The binder covered a surface of a DUF2958 domain-containing protein from Brucella anthropi where strands, loops and a short helix presented hydrophobic side chains among charged ones. All structures and binding outcomes described here were predicted by computer, and none was measured.

Target sequence: MLLTPQQRLKLAENNRNCEADHPPVVKLFVPNTKAMWLLKDMLPDGDMCFGLCDLGLGEPELGYVSLKELEQLLIFNLWRVERDDSFQTDLPLSKWTAAARIAGSIIDPE

Starting sequence of the 74-residue minibinder: RRRRRRDDDGDDGSDSIIKRLRILNNLYDMLASGKVDADEKEKIRKKLLDFMPPDGSDRVIQLIDDAIDTYLSQ

Computed backbone of the complex, before any changes:
Amino acid sequence: MLLTPQQRLKLAENNRNCEADHPPVVKLFVPNTKAMWLLKDMLPDGDMCFGLCDLGLGEPELGYVSLKELEQLLIFNLWRVERDDSFQTDLPLSKWTAAARIAGSIIDPE
Amino acid sequence: RRRRRRDDDGDDGSDSIIKRLRILNNLYDMLASGKVDADEKEKIRKKLLDFMPPDGSDRVIQLIDDAIDTYLSQ
């Protein structure tokens, strides 16, 4: 599964106050590509997550993404979306977003 | 300019992102199938490489070049 049970619970908990500037909970990526998602919260449907999305094309953006669609992706017949288990941050999503817009891609703001 | 999808009854941002990933997959499939003329081949190769990290993986570069070579060998 793409998310751990603890990550699912945290994303749902964050959505109870979705206007707050929570830190992203999980980083997803496609190996060997620039595709990356930093997810902050998850809608009650258990599928649509909000976060910072970057495909490496110079336009990092905030938006929703479906976990089911991410789980179904197969890039170039080889690579699937994976979770970065080492990802951890106390910085709110707004700081990640501001740095990404300046850099043109998701970077660690510190 | 920043969008908050929670307040929007219209377009879904996730559709745009997934559509772009599907476009990149389709470009790769076109390149691998050999049904791309010479003028379009380099444009597609560049777009796929822009999707990859700047230092590139040797495997990814080889994958794209192998697709091109397969086309030329036909």

The binder's first helix lay across target Trp37, Leu55, Val65 and Ile75, with salt bridges to Glu59, Glu61 and Glu69. Its second and third helices, with the intervening loop, met target Asn32 to Ala35 and Phe76 to Trp79. Each step introduced mutations into the binder's parent sequence, the best design up to that point, and was judged against it.

## Step 1: L21R and N25D

Binder Leu21 rested against target Trp37, Leu55 and Ile75, while Asn25 touched Ile75 and hydrogen-bonded to the backbone of Leu74 and Phe76. The double mutant was a poorer predicted binder and could not be placed reliably. Arginine probably brought charge into a hydrophobic site, and aspartate lacks asparagine's hydrogen-bond donor.

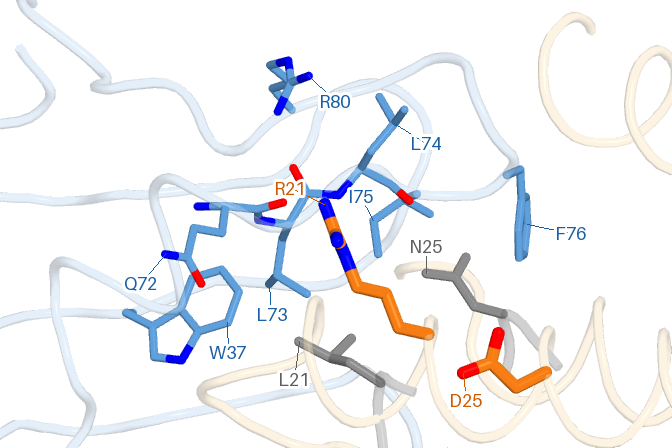
L21R and N25D on the parent pose near target Trp37, Ile75 and Phe76, with old side chains gray, new ones orange and target residues blue. These views use one predicted model apiece and draw its polar contacts as dashes; some don't hold up in repeat predictions, and the text doesn't count them.

## Step 2: F51I and M52F

Binder Phe51 contacted target Thr33, Ala35 and Phe76, and Met52 contacted Thr33 and Phe76. Both backbones hydrogen-bonded to Lys34. The mutations were predicted to diminish binding and left the pose uncertain. Both positions stayed hydrophobic, suggesting that shape mattered here.

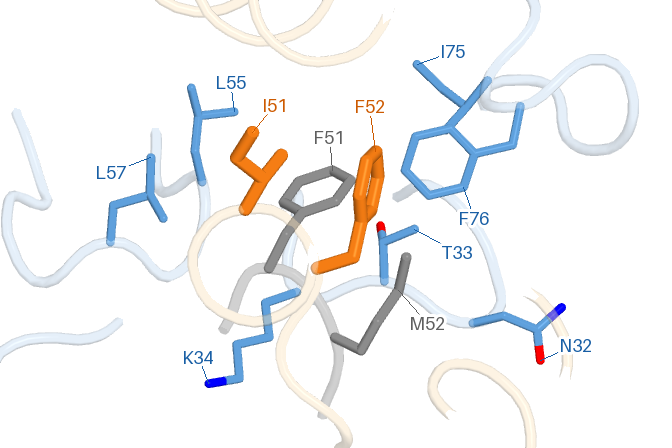
F51I and M52F on the parent pose near target Thr33, Lys34 and Phe76.

## Step 3: R2L, D12I and L21F

Binder Arg2 and Asp12, in the N-terminal loop, had no lasting contacts, whereas Leu21 sat against target Trp37, Leu55 and Ile75. This variant was inferior by the score, with no dependable binding mode. A rigid ring may have fitted poorly in leucine's place, although the loop mutations could have contributed.

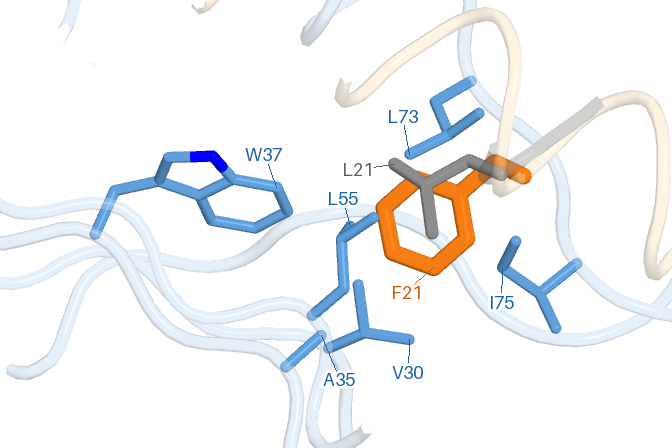
L21F near target Trp37, Leu55 and Ile75.

## Step 4: S14W and R59W

Binder Ser14 touched target Tyr64 and Val65, while Arg59 had no regular partner. Predicted binding was essentially unchanged, so the parent sequence stayed. Trp14 kept only Tyr64, and Trp59 reached target Asn32 and Trp79. Binder Arg5 gained a salt bridge to Asp41 and a hydrogen bond to Tyr64, and Met52 met Trp79, yet these additions brought no net advantage.

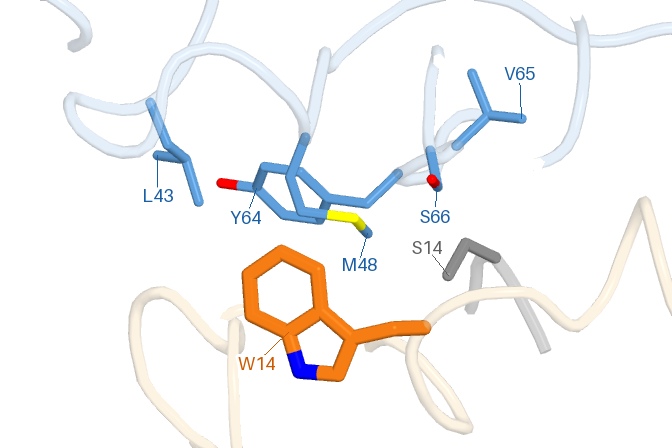
S14W near target Tyr64 and Val65.

## Step 5: R2M and N25D

Binder Arg2 was unengaged, while Asn25 bonded to the target backbone at Leu74 and Phe76. By the model, the variant was less likely to bind, and its placement was unresolved. N25D had now been unfavorable with Leu21 intact, pointing to a need for the amide, though it was never tested alone.

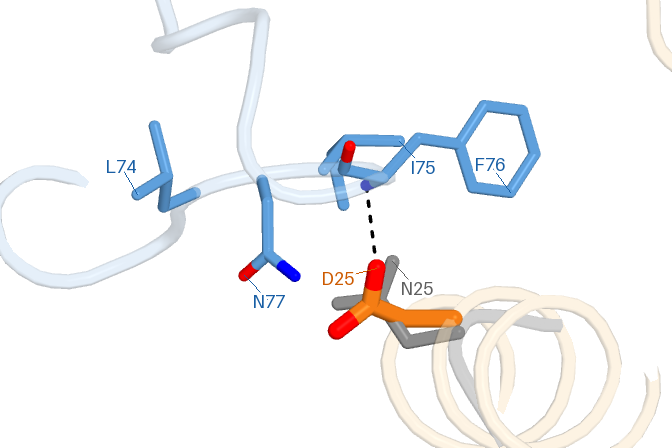
N25D near target Leu74, Ile75 and Phe76.

## Step 6: R2N and D29V

Binder Arg2 had no persistent partner, and Asp29 only grazed target Asn77. The modelled interaction got weaker, and no reliable complex emerged. Such sparse contacts did not explain the decline.

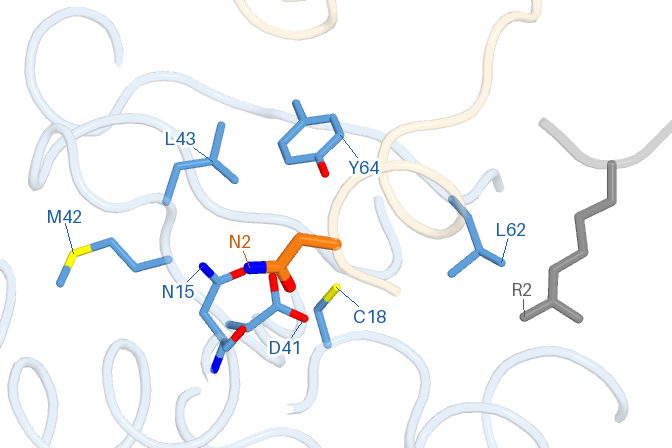
R2N on the parent pose near target Cys18, Asp41 and Tyr64.

## Step 7: R6W and L24K

Binder Arg6 made no sustained contact, and Leu24 brushed target Phe76. The result was a poorer predicted binder of uncertain orientation. Lysine may have been ill suited to the nonpolar surroundings of Phe76, but its effect could not be separated from that of R6W.

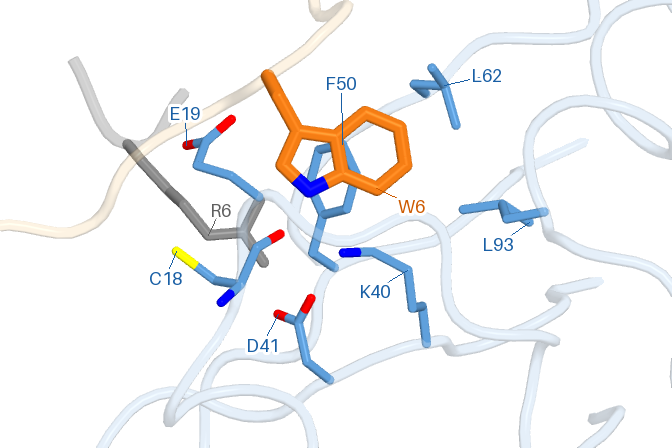
R6W on the parent pose near target Cys18, Glu19 and Lys40.

## Step 8: R3G, S14V and M52Q

Binder Arg3 skimmed target Leu62, Ser14 met Tyr64 and Val65, and Met52 lay against Thr33 and Phe76. Together the mutations were predicted to diminish binding, and the pose was lost. One plausible cause was the polar glutamine replacing a hydrophobic partner for Phe76.

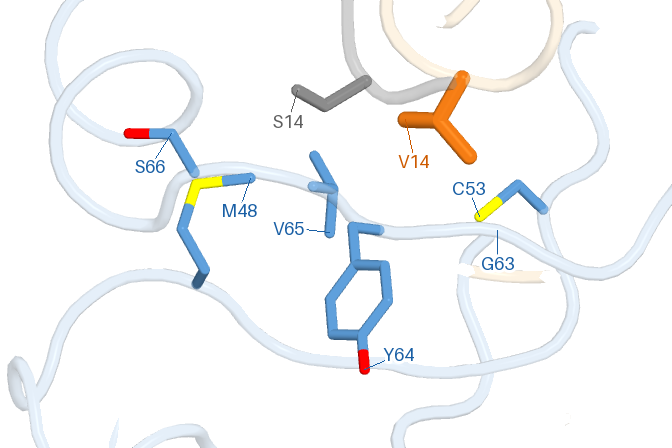
S14V near target Gly63, Tyr64 and Val65.

## Step 9: I17M, M52K and L63Q

Binder Ile17 contacted target Cys53 and Leu55. Met52 and Leu63 both touched Phe76, along with Thr33 and Leu78, respectively. The triple mutant was inferior by the score and did not dock convincingly. Making two neighbors of Phe76 charged or polar probably undermined its burial.

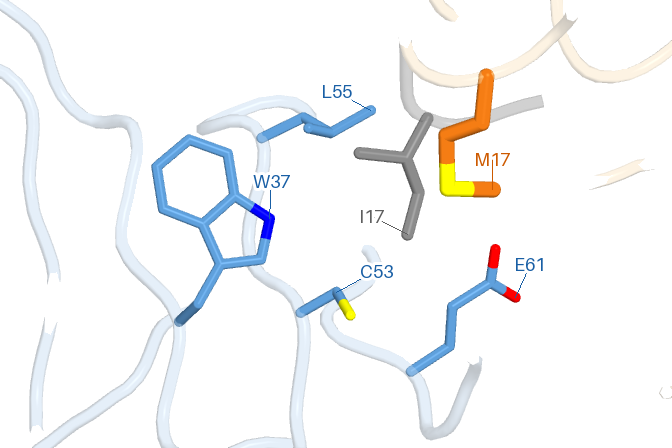
I17M near target Trp37, Cys53 and Leu55.

## Step 10: R6V and M52Y

Binder Arg6 had no fixed partner, while Met52 adjoined target Thr33 and Phe76. The model rated this variant less likely to bind and gave it no trustworthy placement. As in step 2, an aromatic ring may have been too bulky for position 52.

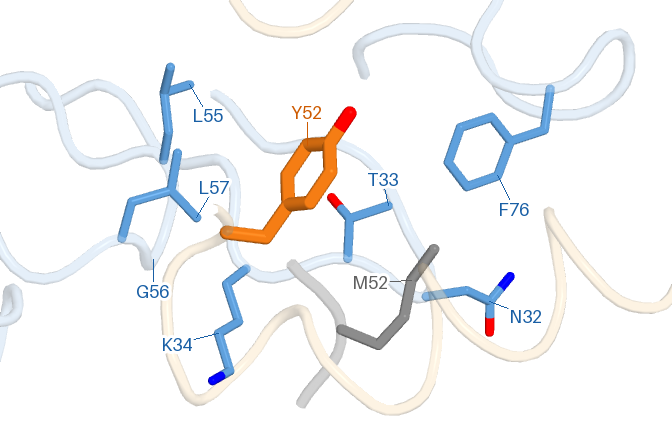
M52Y on the parent pose near target Thr33, Lys34 and Phe76.

## Step 11: L24I and L63I

Binder Leu24 lightly touched target Phe76, and Leu63 contacted Phe76 and Leu78. The variant was about level by the score, and the parent sequence was retained. Isoleucine preserved size and hydrophobicity, which might explain the tie, but an uncertain pose left the contacts unknown.

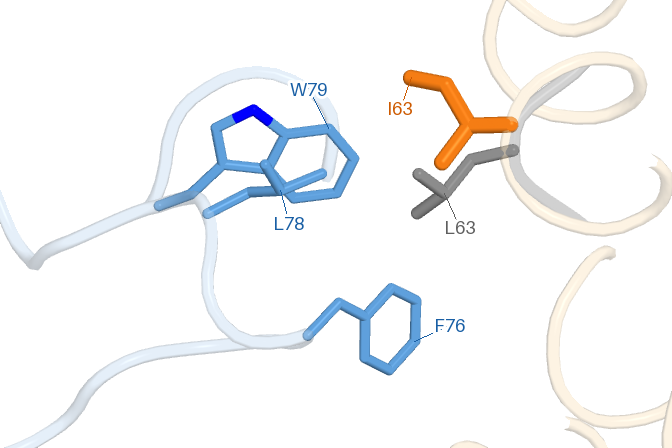
L63I near target Phe76, Leu78 and Trp79.

## Step 12: R6F and F51V

Binder Arg6 lacked a stable contact, whereas Phe51 spanned target Thr33, Ala35 and Phe76. The modelled interaction weakened, with no well-defined complex. Valine was probably too small to cover the surface that the ring had occupied.

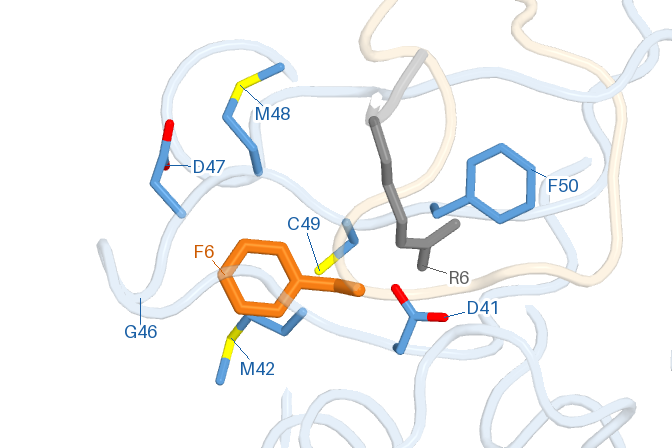
R6F on the parent pose near target Asp41, Met48 and Phe50.

## Step 13: I18M, R22Y and R59I

Binder Ile18 touched target Val65 and Glu69, Arg22 formed a salt bridge with Glu69, and Arg59 was unengaged. The combination was predicted to boost binding and became the parent sequence. Met18 kept both contacts and extended to Leu70 and Leu73. Tyr22 hydrogen-bonded to Glu69 and leaned on Leu73, while Ile59 grazed Asn32 and Trp79. Wider hydrophobic coverage may have outweighed the lost salt bridge, though no mutation could be credited individually.

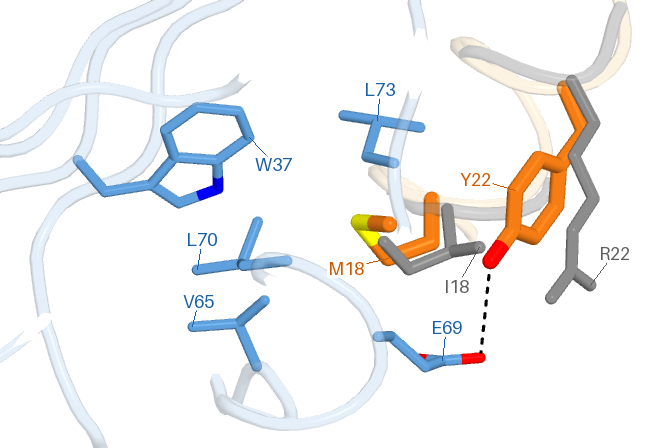
I18M and R22Y near target Val65, Glu69, Leu70 and Leu73.

## Step 14: L21Y, F51S and L63F

In the new parent sequence, Leu21 contacted target Trp37 and Leu55, Phe51 met Thr33, Ala35, Leu55 and Phe76, and Leu63 touched Phe76, Leu78 and Trp79. The variant was a far poorer predicted binder, without a credible pose. Serine likely left a gap, while the two new rings may have crowded sites that suited leucine.

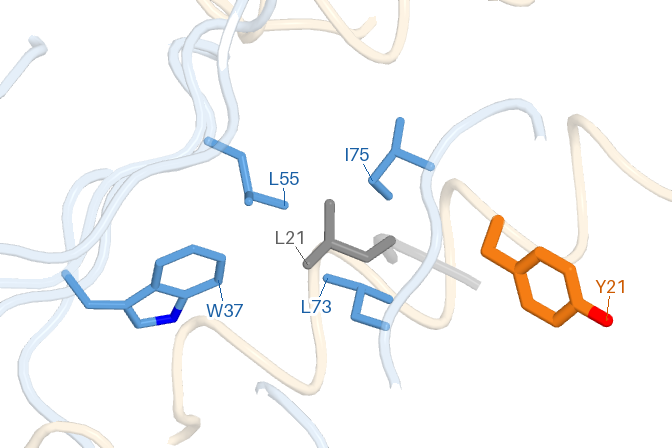
L21Y on the parent pose near target Trp37, Leu55 and Ile75.

## Step 15: R5G and D50Y

Binder Arg5 brushed target Phe50 and Tyr64, and the backbone of Asp50 hydrogen-bonded to Lys34. This pair was inferior by the score. Tyr50 preserved the bond and added contact with Leu57, while Gly5 had no lasting partner. The contacts gave no clear explanation, though both mutations removed a charge.

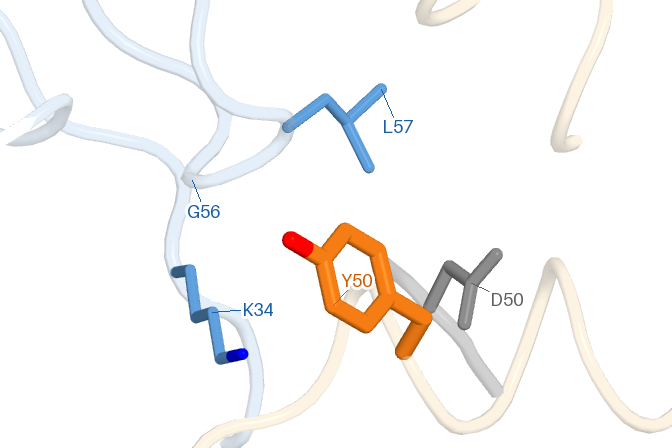
D50Y near target Lys34, Gly56 and Leu57.

## Step 16: D7Q and P53G

Binder Asp7 had no regular contact, and Pro53 rested on target Asn32, Thr33 and Lys34. The modelled interaction got stronger, and both mutations were carried forward. Gln7 remained unengaged, but Gly53 formed a backbone-to-backbone hydrogen bond with Asn32. Binder Met52 also gained Asn32, and Val60 gained Phe76. Glycine has the backbone NH and flexibility that proline lacks, which may have let the loop settle closer, although D7Q could have helped.

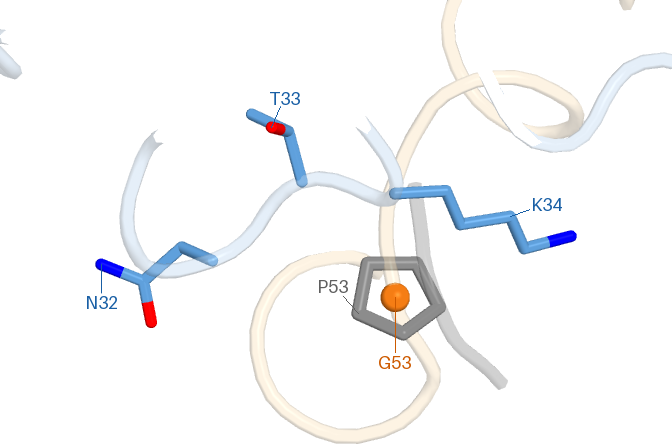
P53G near target Asn32, Thr33 and Lys34.

## Step 17: S14K and F51M

Binder Ser14 touched target Gly63 and Tyr64 and hydrogen-bonded to the Tyr64 backbone, while Phe51 covered Thr33, Ala35, Leu55 and Phe76. The variant was much less likely to bind, by the model, and its position was indeterminate. Since even tryptophan had been accommodated at position 14 in an earlier parent sequence, loss of the Phe51 ring was the likelier cause, though lysine's charge was not excluded.

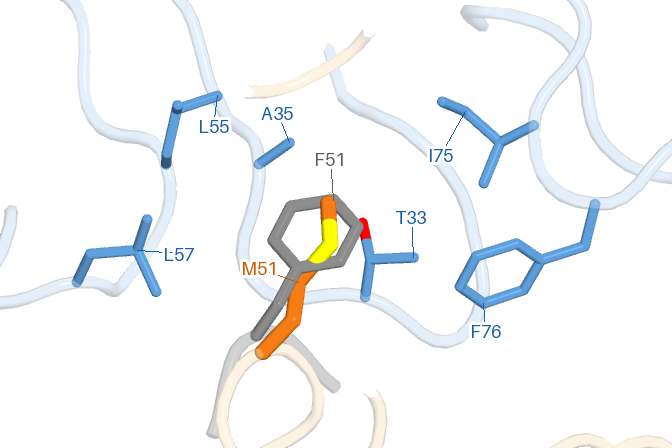
F51M near target Thr33, Ala35, Leu55 and Phe76.

## Step 18: Y28F and M52L

Binder Tyr28 lay against target Phe76, and Met52 contacted Asn32, Thr33, Phe76 and Trp79. The variant was markedly superior by the score and became the parent sequence. Phe28 kept Phe76, while Leu52 retained only Phe76 and Trp79. Elsewhere, binder Ile17 gained Trp37, Leu21 regained Ile75 and Leu24 engaged Phe76, whereas Met18 lost Leu70 and Tyr22 lost Leu73. Removing a hydroxyl and introducing a compact aliphatic side chain may together have seated the binder more snugly around Phe76.

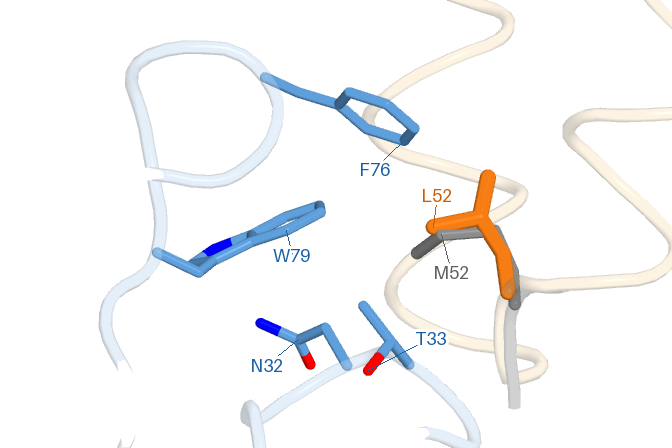
M52L near target Asn32, Thr33, Phe76 and Trp79.

## Overall design and interface preferences

The best design carried D7Q, I18M, R22Y, Y28F, M52L, P53G and R59I. It was a far better predicted binder than the starting sequence, and its interface was modelled with confidence.

Final sequence: RRRRRRQDDGDDGSDSIMKRLYILNNLFDMLASGKVDADEKEKIRKKLLDFLGPDGSDIVIQLIDDAIDTYLSQ

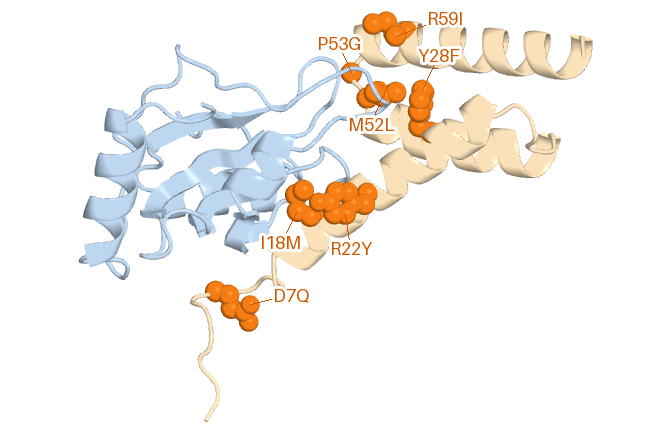
The final complex, with the target pale blue, the binder pale orange and side chains differing from the start as orange spheres.

The predictions favored a close-fitting hydrophobic enclosure of target Phe76, formed by binder Leu24, Phe28, Leu48, Phe51, Leu52 and Val60, with Leu52, Ile59 and Val60 also covering Trp79. Aliphatic Ile17 and Leu21 suited the second patch, around target Trp37 and Leu55.

The preferred polar contacts largely involved the target backbone: binder Ser14 to Tyr64, the Asn25 amide to Leu74 and Phe76, and the main chain of Phe51 and Gly53 to Lys34 and Asn32. At the acidic rim, binder Arg20 paired with Glu59 and Glu61, while Met18 and Tyr22 met Glu69 without a salt bridge.

Because mutations always came in groups, the cautions rest on recurring patterns. The predictions argued against charged or aromatic residues at binder position 21, aspartate at 25, any tested replacement of Phe51, and polar, charged or aromatic side chains at 52.